# Side-chain variation in a minibinder against a DUF5677 domain protein

The target is a DUF5677 domain-containing protein from the Bacillus subtilis group, possibly a single domain of it. Its site is largely helical, combining aliphatic and aromatic side chains with several acidic ones.

Target sequence: MKRSLINRKIDKDIQKEFNAIGRLMDSFVDYGDIMYKRLYDECGDNELNAPLFTLLAHILNMVDGAAIMSKKGASEGMIPLCRSMFEAALYFEYMYTEPKDKGVIAYQVHSCYQEIKLREMFDSSTNSGKKHREIFTNEFPNFDEVQSIPVSESCKHLYNFLKKKEVQNVKDAWDKKKPKIGTHFIVI

Starting minibinder, 87 residues: MIKFFYKFLKIIKKLKKKGNDKKVNTIVDGSIQIVFFVLFVLLFFKNEKYRKLFEELRKVKKDYFEGKIDIDEFVDKSKKILDKYKN

Predicted starting complex, target first:
Amino acid sequence: MKRSLINRKIDKDIQKEFNAIGRLMDSFVDYGDIMYKRLYDECGDNELNAPLFTLLAHILNMVDGAAIMSKKGASEGMIPLCRSMFEAALYFEYMYTEPKDKGVIAYQVHSCYQEIKLREMFDSSTNSGKKHREIFTNEFPNFDEVQSIPVSESCKHLYNFLKKKEVQNVKDAWDKKKPKIGTHFIVI
Amino acid sequence: MIKFFYKFLKIIKKLKKKGNDKKVNTIVDGSIQIVFFVLFVLLFFKNEKYRKLFEELRKVKKDYFEGKIDIDEFVDKSKKILDKYKN
């Protein structure tokens, strides 16, 4: 079966250079894996460092995926990996330069808001949920049978976390500083 | 780490000689961004000298993606910066 739109076929001479890029990225992953282990041995027992190790591991996983995309000529697949790495790098920088307990809380606040936004799509009482349910009902006749789940129920533990005084202080500061990813993608 | 960046620049130069279609350009641009994200994280744990090196390279990257310089200028300017920080 031949593809016309999604076609990974490339010239033999170009494929050699794509493989070379992929092998270079493999080397970065190898180096990063060693560095991860050294850092973990030095300070991995401190639970406040867990988000930093998670972000570092995520970045290395994205480089590993990009190596595969390069070797296979799947050039468009690299673009979303770059965006994911950009987001992780911004959070890594923020948490590394802020006091670690406040940086960890800020990351958790961001994670909470992302999950709440996702769950709002399934809550028919929110503007997002009304909009999405209307769209899906027009396209999928049985979608009205899908249960609407109030965010007050599905995100109760997230709202309880966000209400804590120490979290509220960080939340307000984070809302002023959070990166505008769409405008920063090219600069980084 | 500096040796890896030299090797990367050599590959980019070879690649642009061999092709200039959309697929090649996407891989070149994507790999430049990925290399800089890796350098950002890995060099973050290095001394002040390497942080300064990264900032100079990032300015060249910015000029390239803003269209102020082409890929040949990107390679040449990046190499000159690397030469300054070579022991």

The binder's first helix lies along target residues Asp13 to Phe28, while its second meets a surface that includes Cys82, Met85 and Phe92 of the target. All structures and outcomes here are computed predictions, with no assay behind them. Each candidate mutates the parent sequence, meaning the best binder design so far.

(1) With K18R and R58L introduced, predicted affinity falls sharply. Binder Lys18 forms a salt bridge with target Glu17 and a hydrogen bond to the Asp13 backbone; arginine gives up both for a salt bridge with Asp13. Binder position 58 only grazes the target in either form, but binder Val41 and Phe44 lose aromatic contacts. The cost cannot be assigned to one mutation.

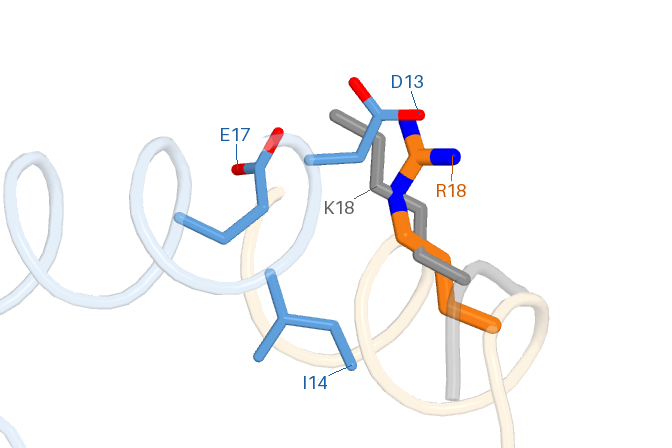
K18R is shown near Asp13, Ile14 and Glu17, with the old side chain gray, the new one orange and target residues blue. Here and below, any dashes link polar atoms that lie close in one sampled model; only those that persist from model to model count as bonds in the text.

(2) Swapping in K14R and F44Q leaves the design predicted to bind much like the parent sequence. Binder Arg14 adds a salt bridge to target Glu17. Binder Gln44 still rests against target Phe92 and Tyr96 and gains a backbone hydrogen bond to the latter, suggesting that a ring is dispensable here.

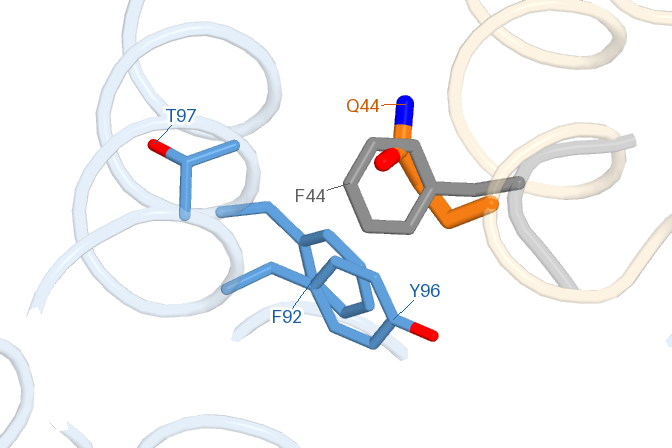
F44Q is shown beside target Phe92, Tyr96 and Thr97.

(3) Binding is evaluated for I11R with L15K, which hurts it severely in the prediction. Binder Ile11 and Leu15 originally cover a mostly nonpolar patch including target Phe18, Ala20 and Ile21. Burying two charges there is probably costly, but the variant cannot be placed reliably, so its contacts are unknown.

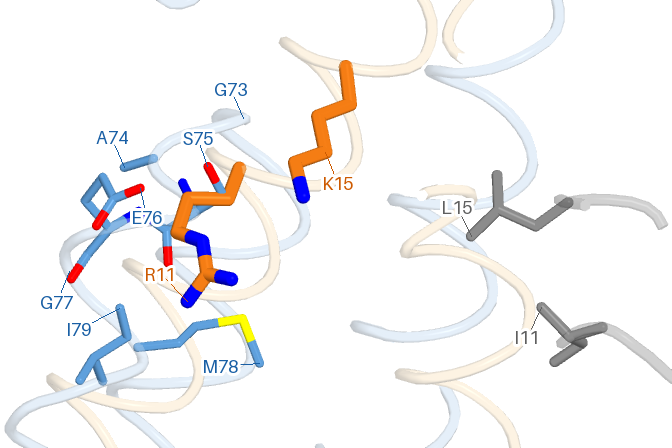
L15K and I11R are laid onto the parent's pose, with target residues Gly73 to Ile79 drawn.

(4) Modelled engagement of the target by the K23V, F44K variant persists essentially unchanged. Binder Val23 trades lysine's hydrogen bonds to the backbone of target Asn7 and Gly73 for packing against Phe18. Binder Lys44 exchanges aromatic contacts for a salt bridge with target Glu93. Gains and losses may roughly cancel.

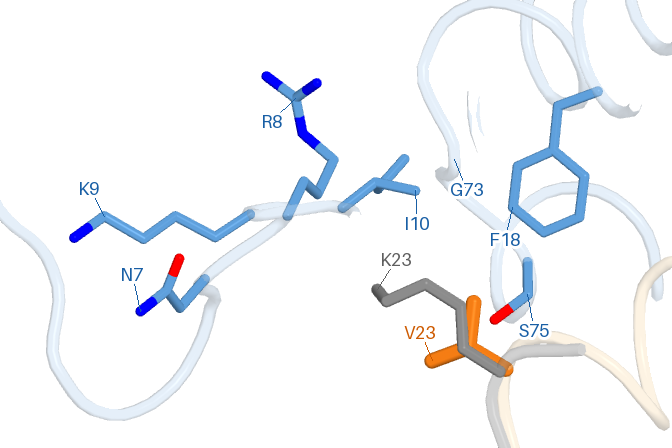
K23V is shown with target Asn7, Ile10, Phe18 and Gly73.

(5) With F8W and K14E introduced, computed affinity drops steeply. Binder Trp8 meets target Leu24 as phenylalanine does, whereas Glu14 all but loses the contact that lysine makes with target Glu17. Repulsion between the glutamates is a plausible cause, although tryptophan's bulk may contribute.

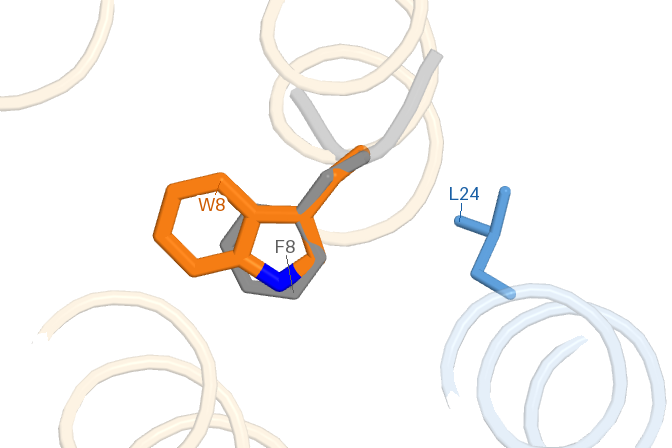
F8W is shown beside target Leu24.

(6) Swapping in L15H and F37N yields a much weaker predicted binder. Binder His15 hydrogen-bonds to target Glu17 but relinquishes Ile14 and Phe18. Where binder Phe37 spans target Cys82, Met85, Phe86 and Ile188, asparagine reaches only Met85. Lost hydrophobic packing on both helices probably outweighs the new bond.

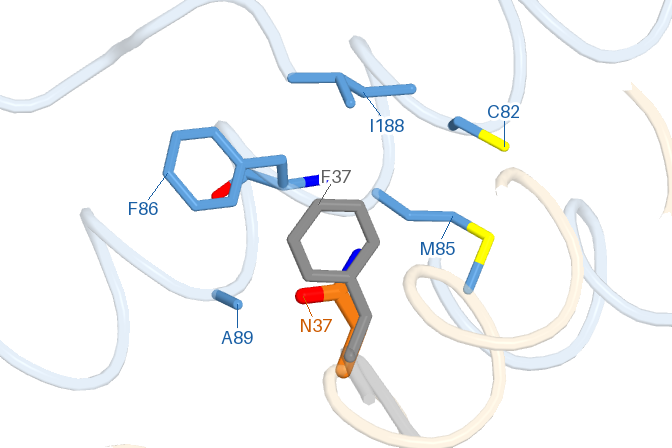
F37N is shown among target Cys82, Met85, Phe86 and Ile188.

(7) Evaluated together, I27Y and F37L hurt predicted binding. Binder Tyr27 keeps isoleucine's partners, reaches target Ile21 and hydrogen-bonds to Ser70. Binder Leu37, however, loses target Cys82 and Ile188. The smaller residue may underfill its site, or the tyrosine may disturb neighbouring contacts.

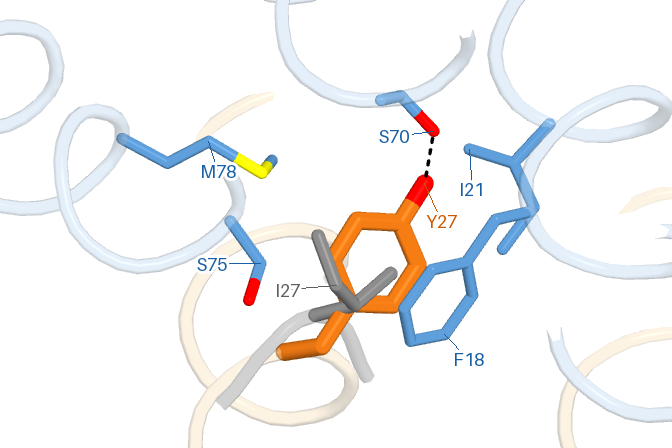
I27Y is shown with target Phe18, Ile21, Ser70, Ser75 and Met78.

(8) Predicted engagement by the I11A, F44L variant stays about the same. Binder Ala11 largely withdraws from target Ala20 and Ile21, while binder Leu44 retains target Phe92 and Tyr96. New packing elsewhere, including binder Val24 against target Phe18, may compensate for the shortened side chain.

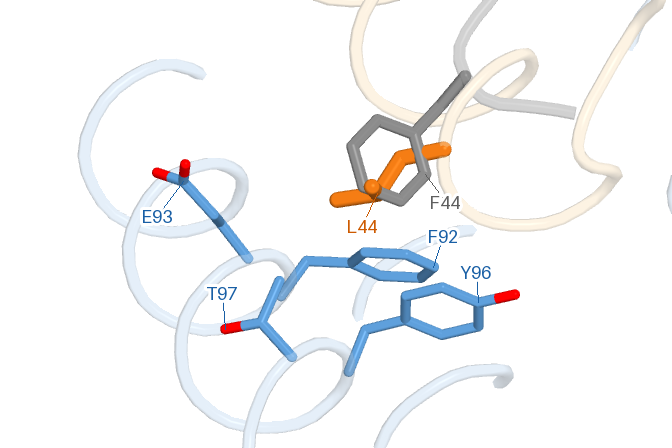
F44L is shown beside target Phe92, Glu93 and Tyr96.

(9) With F40D and L42P introduced, expected affinity falls. Binder Phe40 lies against target Ala89 and Glu93, and binder Leu42 against target Tyr31 and Met35; neither replacement holds a lasting contact. Aspartate may be repelled by Glu93, and proline, lacking an amide hydrogen, probably strains the second helix.

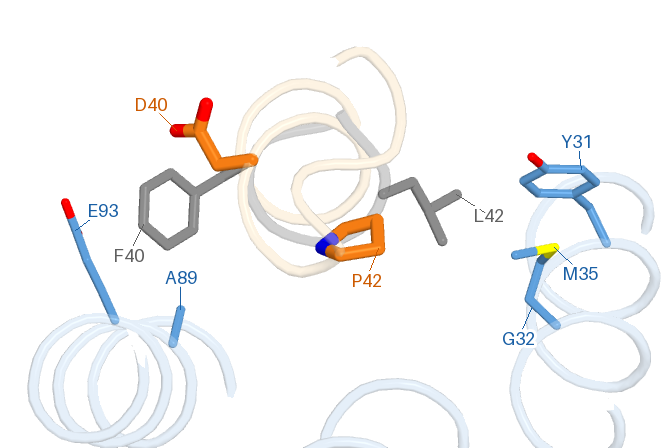
L42P and F40D are shown with target Tyr31, Met35, Ala89 and Glu93.

(10) Swapping in F8K and V41I produces a far weaker binder in the prediction. Binder Phe8 and Val41 originally touch target Leu24 and Phe92, respectively, but no dependable arrangement emerges for the variant. Replacing a ring with a charge seems more disruptive than adding a methyl group, though neither change is isolated.

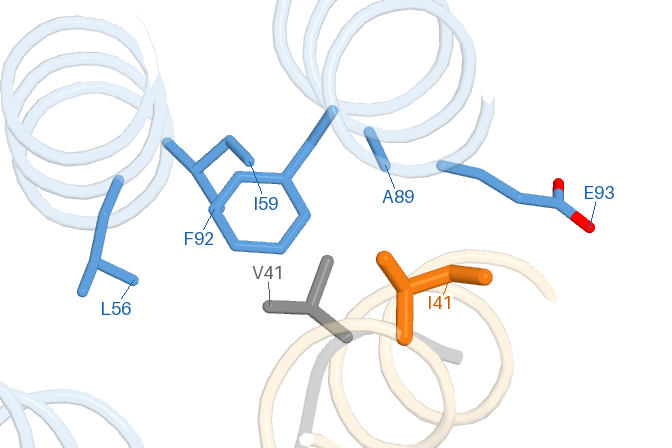
V41I is shown among target Leu56, Ile59 and Phe92.

(11) Evaluated as a pair, V38F and F40K neither help nor hurt modelled binding. Binder Phe38 keeps target Phe28 and exchanges Val63 for Tyr31. Binder Lys40 forms a salt bridge with target Glu93, which suggests that a positive charge suits this position better than a negative one.

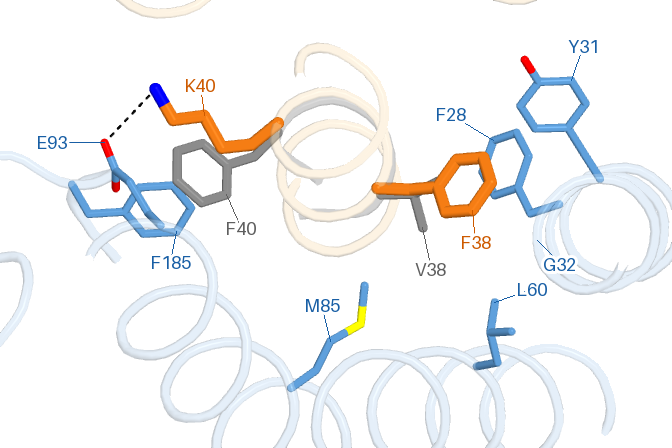
V38F and F40K are shown with target Phe28, Tyr31 and Glu93.

(12) Computed engagement by the I12K, F44G variant wanes markedly. The binder sits differently: its Lys12 pairs with target Glu76, whereas isoleucine only brushes Ile21, and its Gly44 leaves target Phe92 and Tyr96. The new charge may drive the rearrangement, or glycine may loosen the helix.

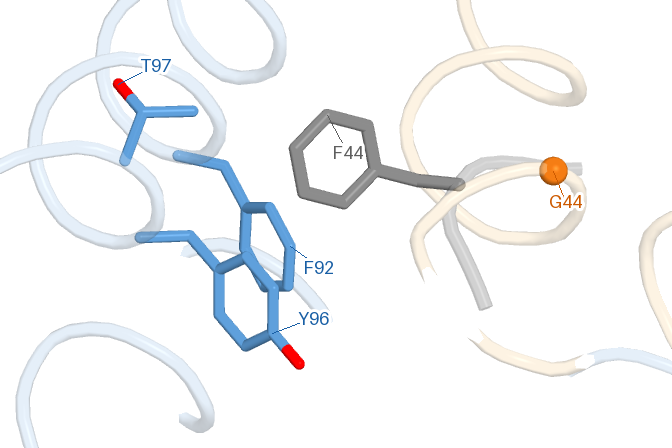
F44G is shown beside target Phe92, Tyr96 and Thr97.

(13) With K23R and F44Y introduced, predicted affinity rises, and both mutations enter the parent sequence. Binder Arg23 keeps the hydrogen bond to the backbone of target Asn7 and exchanges Gly73 for Lys9, while binder Tyr44 makes no persistent contact. Arginine's multiple hydrogen-bond donors may suit this target loop, although its contribution is not isolated.

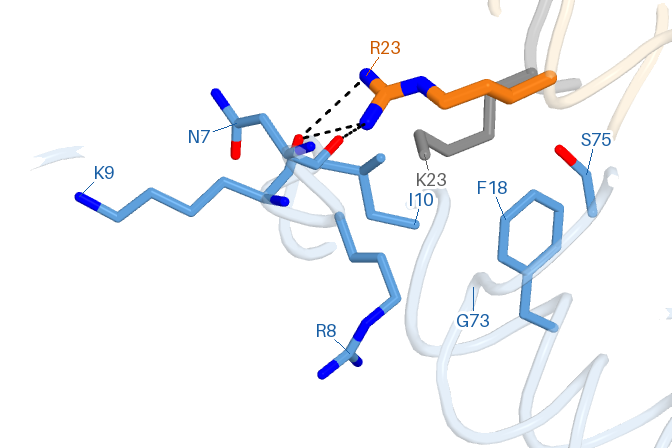
K23R is shown with target Asn7, Lys9, Ile10 and Gly73.

(14) Swapping in F4L and G30T gives a stronger predicted binder, and both are carried forward. Binder Leu4 preserves the contacts with target Leu24, Ser27 and Phe28. Binder Thr30 settles against target Met78 and Cys82, which glycine scarcely reaches. Filling that gap is a plausible explanation, though leucine may also contribute.

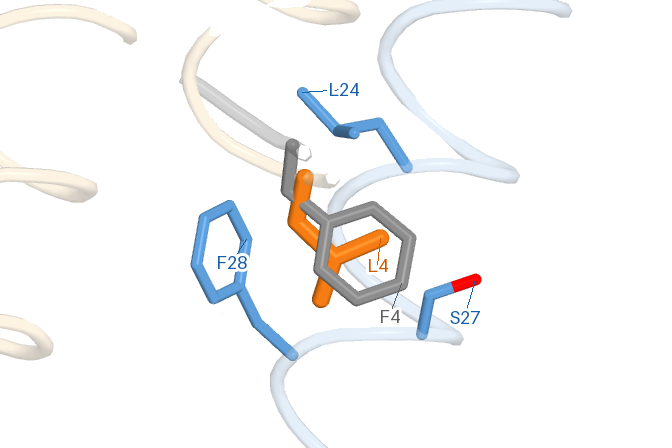
F4L is shown beside target Leu24, Ser27 and Phe28.

(15) Binding is evaluated for Q33D with F37Y, which helps it in the prediction, so this candidate becomes the parent sequence. Binder Asp33 touches target Cys82 as glutamine does. Binder Tyr37 retains target Cys82, Met85 and Phe86 and extends to Val187, while binder Arg23 gains packing against target Arg8 and Phe18. The benefit may come from this broader fit.

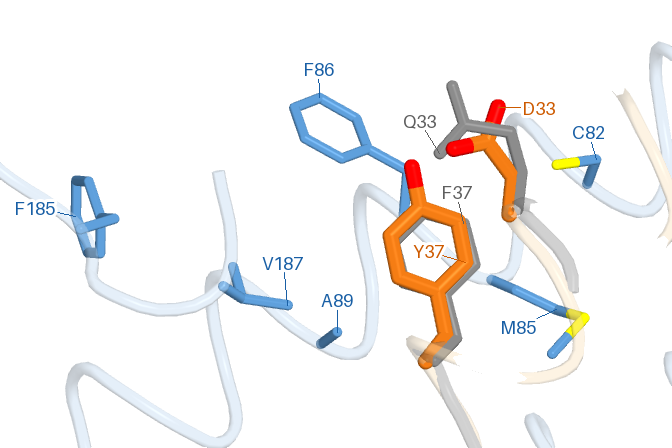
F37Y and Q33D are shown with target Cys82, Met85, Phe86 and Val187.

(16) Modelled engagement by the R23P, L39Q variant persists at about the same level, and the parent sequence stands. Binder Pro23 loses arginine's hydrogen bonds to the target's Asn7 to Lys9 backbone, and binder position 39 only skims target Phe28 either way. Binder Val38 gains target Val63, but the contacts do not readily explain the tolerance.

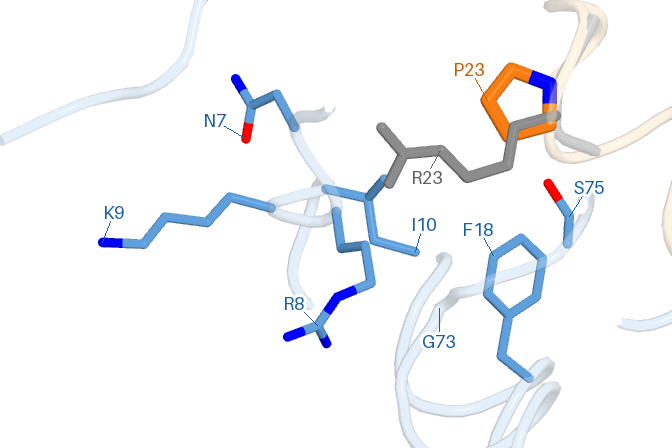
R23P is shown with target Asn7, Arg8, Lys9 and Phe18.

The best design is candidate 15, which carries F4L, K23R, G30T, Q33D, F37Y and F44Y. Its interface is confidently modelled, and it is predicted to bind far better than the starting design.

Final sequence: MIKLFYKFLKIIKKLKKKGNDKRVNTIVDTSIDIVFYVLFVLLYFKNEKYRKLFEELRKVKKDYFEGKIDIDEFVDKSKKILDKYKN

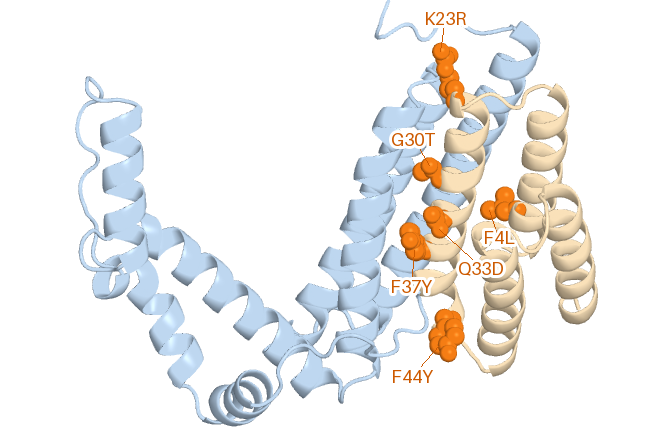
The final complex is shown with the target pale blue, the binder pale orange and side chains that differ from the start as orange spheres.

The predictions favor a largely hydrophobic face across the binder's first two helices, although paired mutations make each positional preference an inference. On the first helix, they favor nonpolar residues at positions 4 and 8 against target Leu24, and leucine at 15 against target Phe18, with positive side chains at 14 and 18 near target Glu17. On the second, they favor an aromatic residue at 37, particularly tyrosine alongside Asp33, and threonine at 30 against target Met78 and Cys82. Binder Ile27, Ile34, Val41 and Leu42 supply the surrounding packing.

Binder positions 23 and 44 accept varied side chains, and position 11 tolerates alanine. The predictions disfavor candidates with charges at 8, 11, 12 or 15, acids at 14 or 40 facing target glutamates, smaller residues at 37, or helix breakers at 42 and 44.